User: What surface does this nanobody cover on its target, a bacterial BFN domain-containing protein?

Target sequence: MNVEVELSRIIIDEASDQQVIVLKEKNGARCLPIIIGIVEIMAIERKLKNMSTIRPLTHDLLKNVIKSLGANIEKVVVRDIKNHTYYATIYLNVDGRKIEVDSRPSDAIALAASSTIPLYVADHVFGGE

Starting nanobody: QVQLVESGGGMVQPGGSLRLSCAASGFTLGGYMMSWVRRAPGKGPEWVSTIIGPRALTYYADSVKGRFTISRDNAKNTLYLQMNSLKPEDTALYYCARGALSDDDLDDADYWGQGTQVTVSS

This is the structural model for those sequences.
Amino acid sequence: MNVEVELSRIIIDEASDQQVIVLKEKNGARCLPIIIGIVEIMAIERKLKNMSTIRPLTHDLLKNVIKSLGANIEKVVVRDIKNHTYYATIYLNVDGRKIEVDSRPSDAIALAASSTIPLYVADHVFGGE
Amino acid sequence: QVQLVESGGGMVQPGGSLRLSCAASGFTLGGYMMSWVRRAPGKGPEWVSTIIGPRALTYYADSVKGRFTISRDNAKNTLYLQMNSLKPEDTALYYCARGALSDDDLDDADYWGQGTQVTVSS
């Protein structure tokens, strides 16, 4: 079962040199922290602050390629955790045809942050394993 | 019903150590942001430490870094706070809470225990 979530917080821990996003249930209290790279954090923050750039950055370019091929991003799901690694799926629709693309959660969320694409976490991921 | 019950408080001299426990029931700890918050006499609540997620990421208030360690045992559904090198200013009622990450979001915590008293004095 997939649970709809939203971005709750961004944690930048200078001591550990790690950037973390926290996903929180929209209709609950469970939280999922995900370690994310600086490029993905900057892409997310730029959209949250409505900042534009002169040239498309990598996640903007990826979104543009998807749109140019006639596809729409329907949702992103953090579907699993194995050996401390999270796995995500990007769900695309191309003229009624459903396509599932494997992704790191960091990239999938950065891609989704530029729009109103819904985010989900599979229920078992909150408890681990 | 969600319930949090703290234990392990007591009186200790400066420099001493204590280990606090928080037994959780009605939910599984590992999916939540679990915190220790303290209230010193005559003062408002102060966030102490938080543990989050399956990978057990941990965060600490500057006042306790290097002295306190938050941990949990998911099999026992219990949260812990190991407190070392205790100081008189650590004297407070210590609460286990669900949902706080810093002083700025204490209002986001949805469940609190009754607290366990820690007193550090000569």

Advisor: It covers a largely hydrophobic set of strands, including target Ile11, Val20, Cys31, Leu32 and Pro33, along with the charged Arg9 and loop residues Ala29, Arg30, His84 and Gly128. Numbering is sequential along each chain, without an antibody scheme. All structures and binding outcomes here are computational estimates, and none has been measured.

User: What does the first step, Leu106Phe in the binder's CDR3, do?

Advisor: The design ranks about the same, so the starting sequence remains the current lead. Neither leucine nor phenylalanine keeps a steady hold on the target, which probably leaves the larger ring with nothing to contribute.

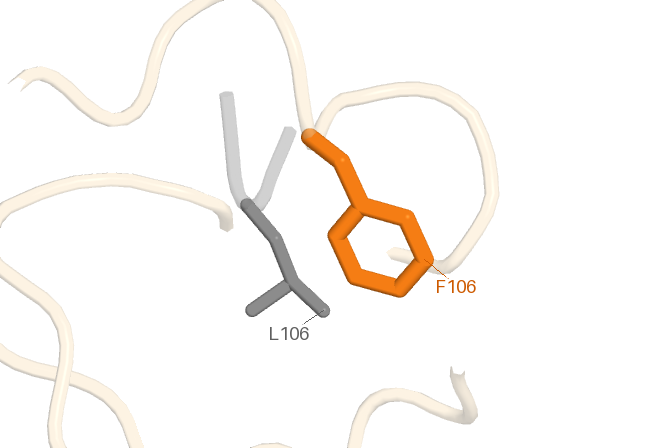
Leu106Phe, with the old side chain gray and the new one orange; target residues, blue in these close-ups, are too distant to appear here. Dashes in these pictures mark polar contacts in a single prediction; the discussion ignores those that don't recur across predictions.

User: What about Tyr32Ala/Met33Trp in CDR1?

Advisor: Predicted affinity decreases sharply, and the pair is dropped. Binder Tyr32 rests against target Ala29 and Arg30, and binder Met33 against target Cys31. The mutant cannot be placed reliably, so its contacts are unknown. Removing one ring could leave a gap and adding another could crowd the strand, but the effects cannot be separated.

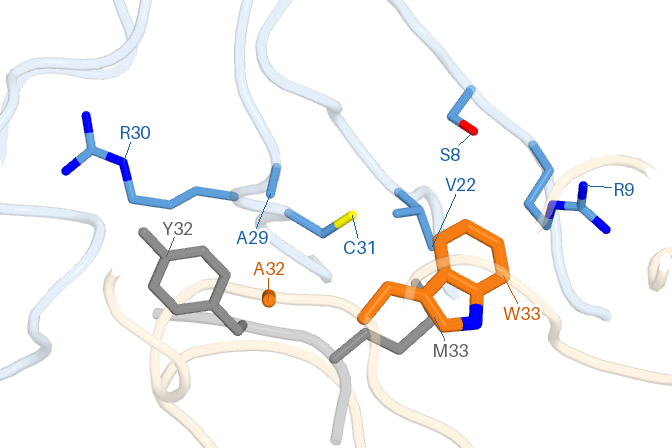
Tyr32Ala/Met33Trp, with target Arg9, Val22, Ala29, Arg30 and Cys31.

User: How does Asp105Glu in CDR3 fare?

Advisor: The ranking holds level, and aspartate stays. Both acids form a salt bridge with target Arg9. The longer glutamate also lies against that arginine, but the shared negative charge seems to make the two interchangeable.

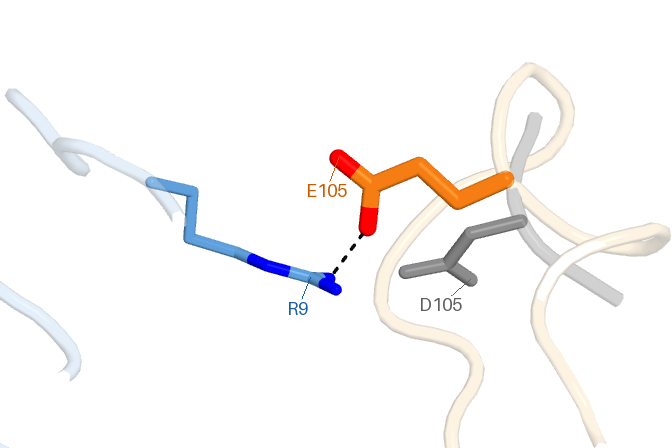
Asp105Glu, with target Arg9.

User: And Tyr59Arg in CDR2?

Advisor: By the model, this design is far less likely to bind, so the current lead stands. Binder Tyr59 covers target Ile11, while the arginine variant has no dependable bound arrangement. A flexible, charged side chain is plausibly a poor substitute for a ring on this hydrophobic spot.

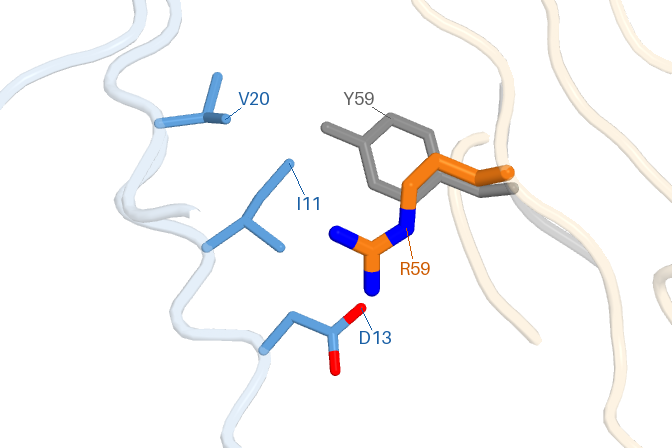
Tyr59Arg, with target Ile11, Asp13 and Val20.

User: What happens with Arg55Leu, also in CDR2?

Advisor: Predicted affinity increases, and this becomes the current lead. Arginine touches only target His84, whereas leucine nestles among Ile81, His84 and Tyr86. A compact hydrophobic side chain appears to suit that cluster of aliphatic and aromatic groups, even though binder Met33 loses its contact with target Cys31.

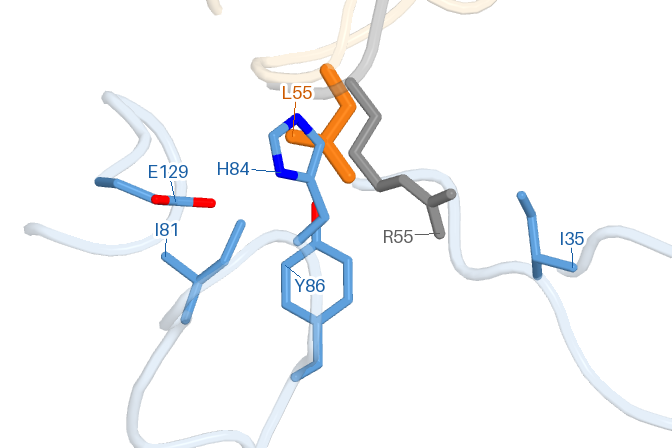
Arg55Leu, with target Ile35, Ile81, His84 and Tyr86.

User: What comes of Tyr59Asn/Leu101Tyr?

Advisor: The modelled interface deteriorates greatly, and neither mutation is kept. Binder Asn59 gives up the tyrosine's contact with target Ile11 and only grazes Glu14. In CDR3, Tyr101 meets target Ile11 as leucine does. Losing the ring at position 59 would fit the Tyr59Arg result, though Tyr101 may share the blame.

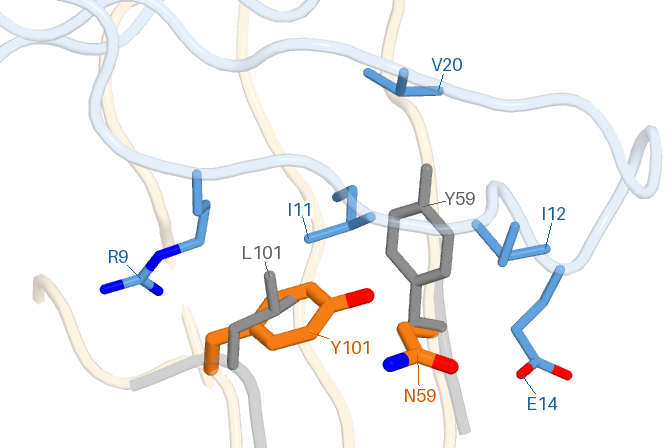
Tyr59Asn/Leu101Tyr, with target Arg9, Ile11, Glu14 and Val20.

User: How about Ile52Met/Asp107Gly?

Advisor: This ranks higher, and both mutations join Leu55 in the current lead. In CDR2, Met52 keeps isoleucine's contact with target Pro33 and also reaches Cys31. Binder Met33 regains target Cys31, while binder Leu55 loses target Tyr86. Position 107 in CDR3 has no lasting target contact before or after. Methionine's flexible reach may help, but so might a change in CDR3's charge or shape, so neither mutation earns the credit alone.

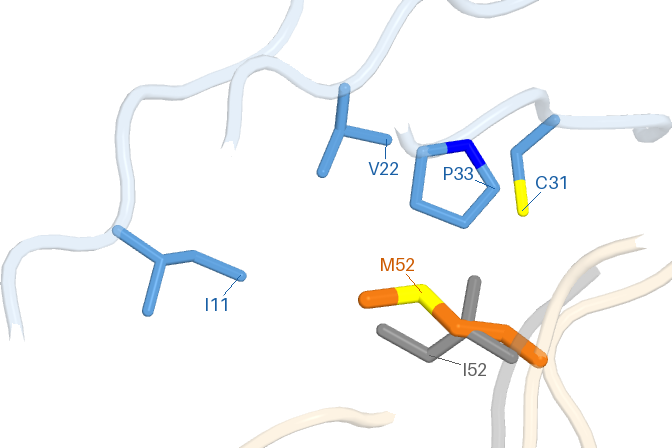
Ile52Met, with target Ile11, Val22, Cys31 and Pro33.

User: What does Leu29Ile in CDR1 do?

Advisor: Predicted affinity is essentially unchanged, and leucine is retained. Neither isomer engages the target consistently, so moving the side chain's branch point probably matters little to the interface.

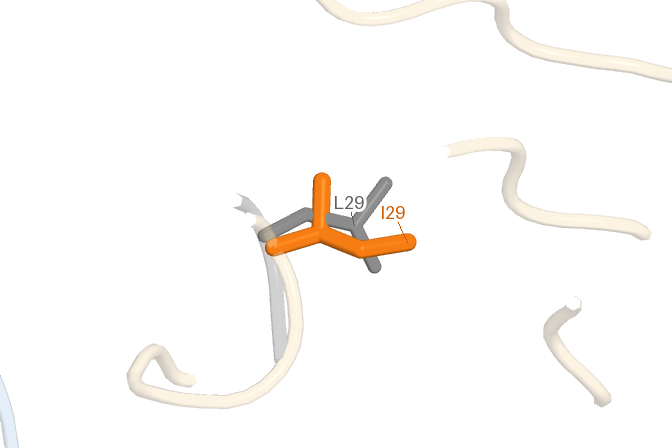
Leu29Ile, with no target residue near enough to be drawn.

User: And Leu55Asn/Leu101Tyr?

Advisor: The pair ranks lower and is set aside. Binder Asn55 touches target His84 and hydrogen-bonds with it, including to its backbone, but lacks leucine's contact with Ile81. Binder Tyr101 preserves the contacts with target Arg9 and Ile11, and binder Met52 slips off target Cys31. The new hydrogen bonds may not repay the lost hydrophobic packing, although a cost from Tyr101 cannot be excluded.

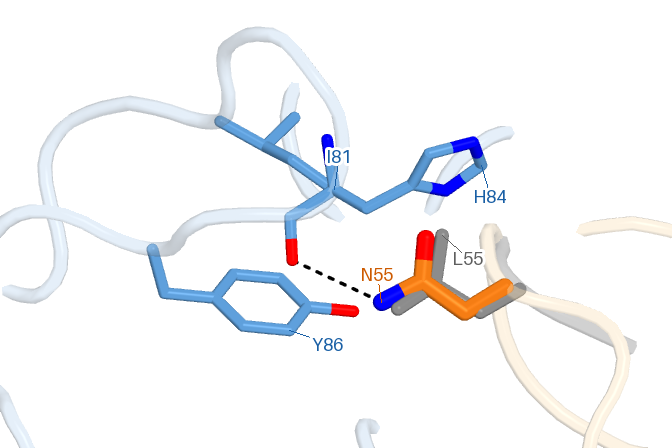
Leu55Asn, with target Ile81, His84 and Tyr86.

User: What is the result of Leu55Gly on its own?

Advisor: Predicted affinity decreases steeply, so Leu55 stays. With no side chain, glycine abandons target Ile81 and His84. Binder Pro54 picks up a contact with target Ile81, apparently too little to compensate. This single mutation supports the idea that the site needs filling with a nonpolar group, though a looser backbone could also contribute.

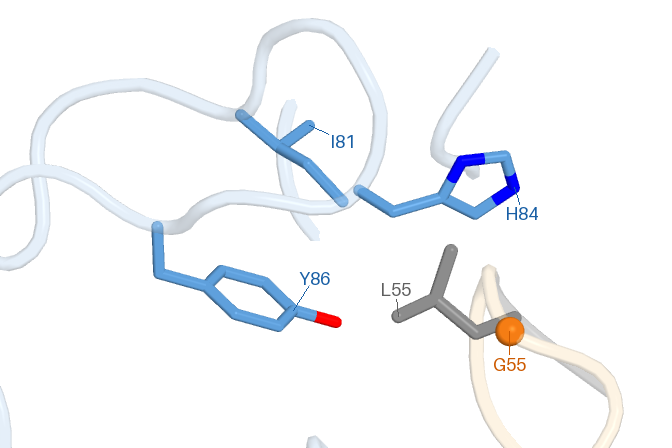
Leu55Gly, with target Ile81, His84 and Tyr86.

User: How does Met33Glu turn out?

Advisor: The model makes it less likely to bind, and methionine remains. Glutamate still touches target Cys31 and adds a salt bridge with Arg9. Meanwhile binder Leu55 regains target Tyr86, and binder Met52 loses target Cys31. Stripping water from a carboxylate beside a nonpolar surface may cost more than the salt bridge returns.

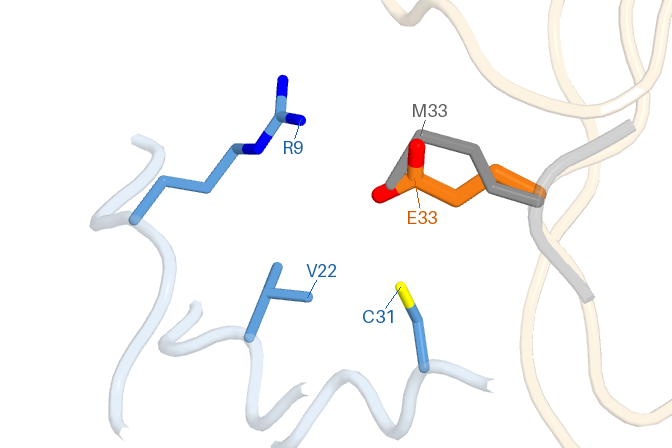
Met33Glu, with target Arg9, Val22 and Cys31.

User: What about Leu57Met in CDR2?

Advisor: It ranks alongside the current lead, which is left as it is. Both side chains span target Val20, Pro33 and Ile35, suggesting that either has enough length and hydrophobic surface for this patch.

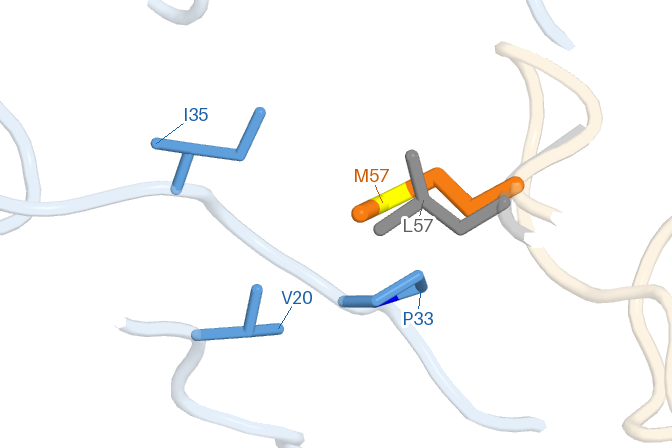
Leu57Met, with target Val20, Pro33 and Ile35.

User: And Pro54Gly in the same loop?

Advisor: The modelled interface deteriorates markedly, so proline is kept. Binder Pro54 sits against target Leu32 and Gly128, and glycine trades these for a backbone hydrogen bond with target Phe126. Its neighbours adjust: binder Met52 shifts from target Cys31 to Val22, and binder Leu55 gains packing and a backbone hydrogen bond with target Tyr86. Proline's nonpolar ring and its restraint on the loop are probably worth more than those additions.

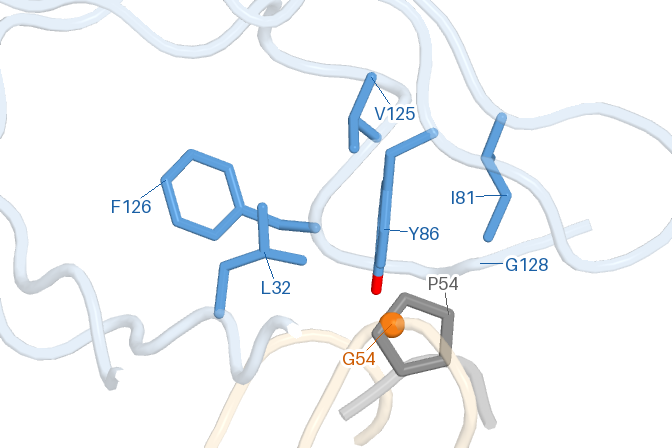
Pro54Gly, with target Leu32, Tyr86, Phe126 and Gly128.

User: What follows from Tyr32Met/Arg98Trp?

Advisor: The design ranks far lower and is discarded. In the current lead, Tyr32 lies on target Ala29 and Arg30, while Arg98 of CDR3 just brushes target Ala29. The mutant's placement is too uncertain to assign contacts. As with Tyr32Ala/Met33Trp, losing the tyrosine is a possible cause, but both steps also introduce a bulky tryptophan.

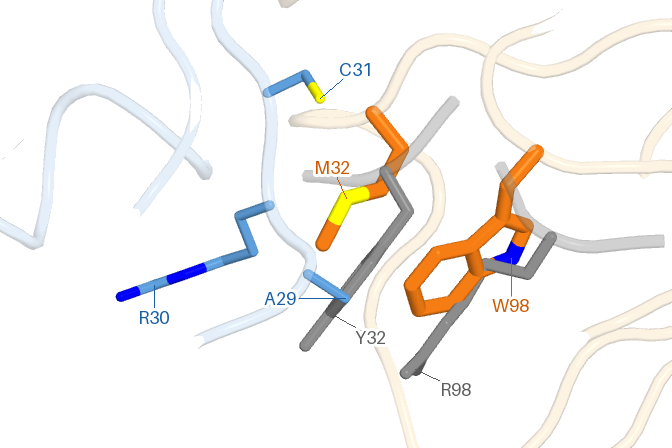
Tyr32Met/Arg98Trp, with target Ala29, Arg30 and Cys31.

User: How does Leu101Met compare?

Advisor: Predicted affinity stays about level, and the mutation is not adopted. Methionine touches target Arg9 and Ile11 as leucine does, so it seems a fair hydrophobic substitute. Binder Met52 gains target Val22 and binder Asp108 loses a salt bridge with target Arg9, with no clear net effect.

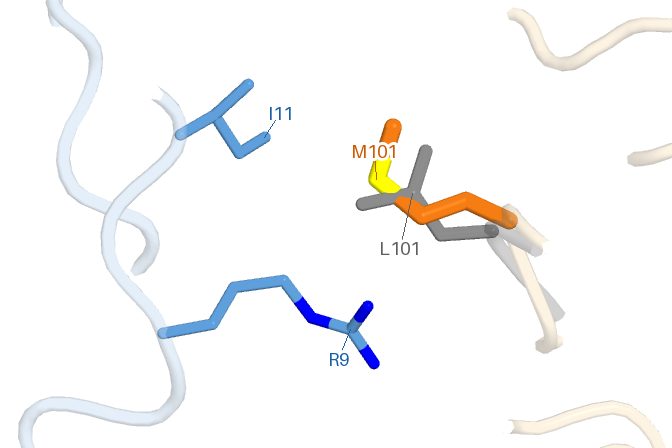
Leu101Met, with target Arg9 and Ile11.

User: What does Leu57Val do?

Advisor: Predicted affinity decreases, so Leu57 remains. Valine keeps target Pro33 but falls short of Val20 and Ile35. New contacts from binder Met52 to target Val22 and binder Leu55 to target Tyr86 do not make up the difference. Since methionine is tolerated here, reach appears to matter.

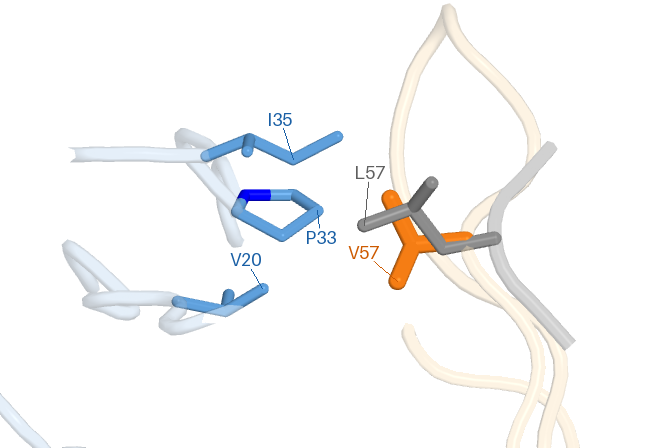
Leu57Val, with target Val20, Pro33 and Ile35.

User: And Gly30Ile in CDR1?

Advisor: The modelled interface improves, making this the current lead. Glycine only skims target Phe126, whereas isoleucine settles against Gly127 in the same helical stretch. A target glycine leaves its backbone exposed, which may give the new side chain a surface to rest on. Binder Leu55 also recovers target Tyr86, while binder Met52 and Leu101 lose target Cys31 and Arg9, respectively.

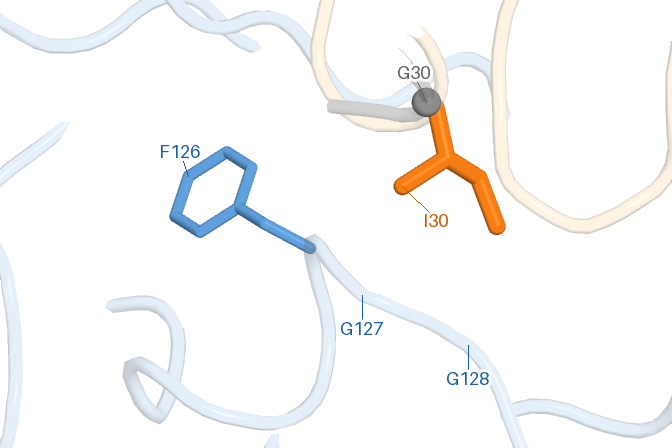
Gly30Ile, with target Phe126, Gly127 and Gly128.

User: Which design is best overall, and what does this target want from a binder?

Advisor: The best carries Gly30Ile/Ile52Met/Arg55Leu/Asp107Gly. It ranks far higher than the start, and its interface is predicted with confidence.

Final sequence: QVQLVESGGGMVQPGGSLRLSCAASGFTLIGYMMSWVRRAPGKGPEWVSTIMGPLALTYYADSVKGRFTISRDNAKNTLYLQMNSLKPEDTALYYCARGALSDDDLGDADYWGQGTQVTVSS

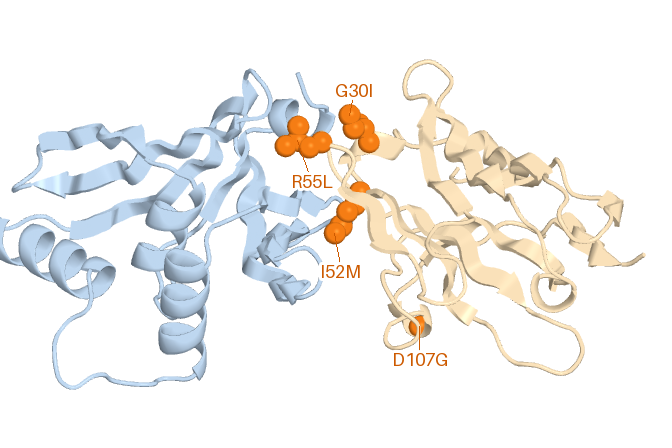
The whole final complex, with the target pale blue, the binder pale orange and side chains that differ from the start as orange spheres.

The predictions favor hydrophobic coverage of the target's strands, led by CDR2. They prefer leucine at binder position 55 against target Ile81, His84 and Tyr86, proline at 54 against target Leu32 and Gly128, and leucine or methionine at 57 across target Val20, Pro33 and Ile35. Binder Met52, on target Pro33, is supported only together with binder Gly107. Target Ile11 is covered by binder Tyr59 and by leucine or methionine at 101, and either acid at 105 pairs with target Arg9.

In CDR1, the predictions favor isoleucine at 30 against target Gly127. Beside it, binder Gly31 makes a backbone hydrogen bond with target Cys31, and binder Met33 lies against target Arg9 and Cys31. Binder Tyr32, on target Ala29 and Arg30, looks worth keeping, though that evidence comes only from paired mutations.

They disfavor glycine at binder positions 54 or 55, a shorter side chain at 57, glutamate at 33 and arginine at 59. On this modelled surface, an extra hydrogen bond or salt bridge appears to be a poor trade for a nonpolar side chain that already fits.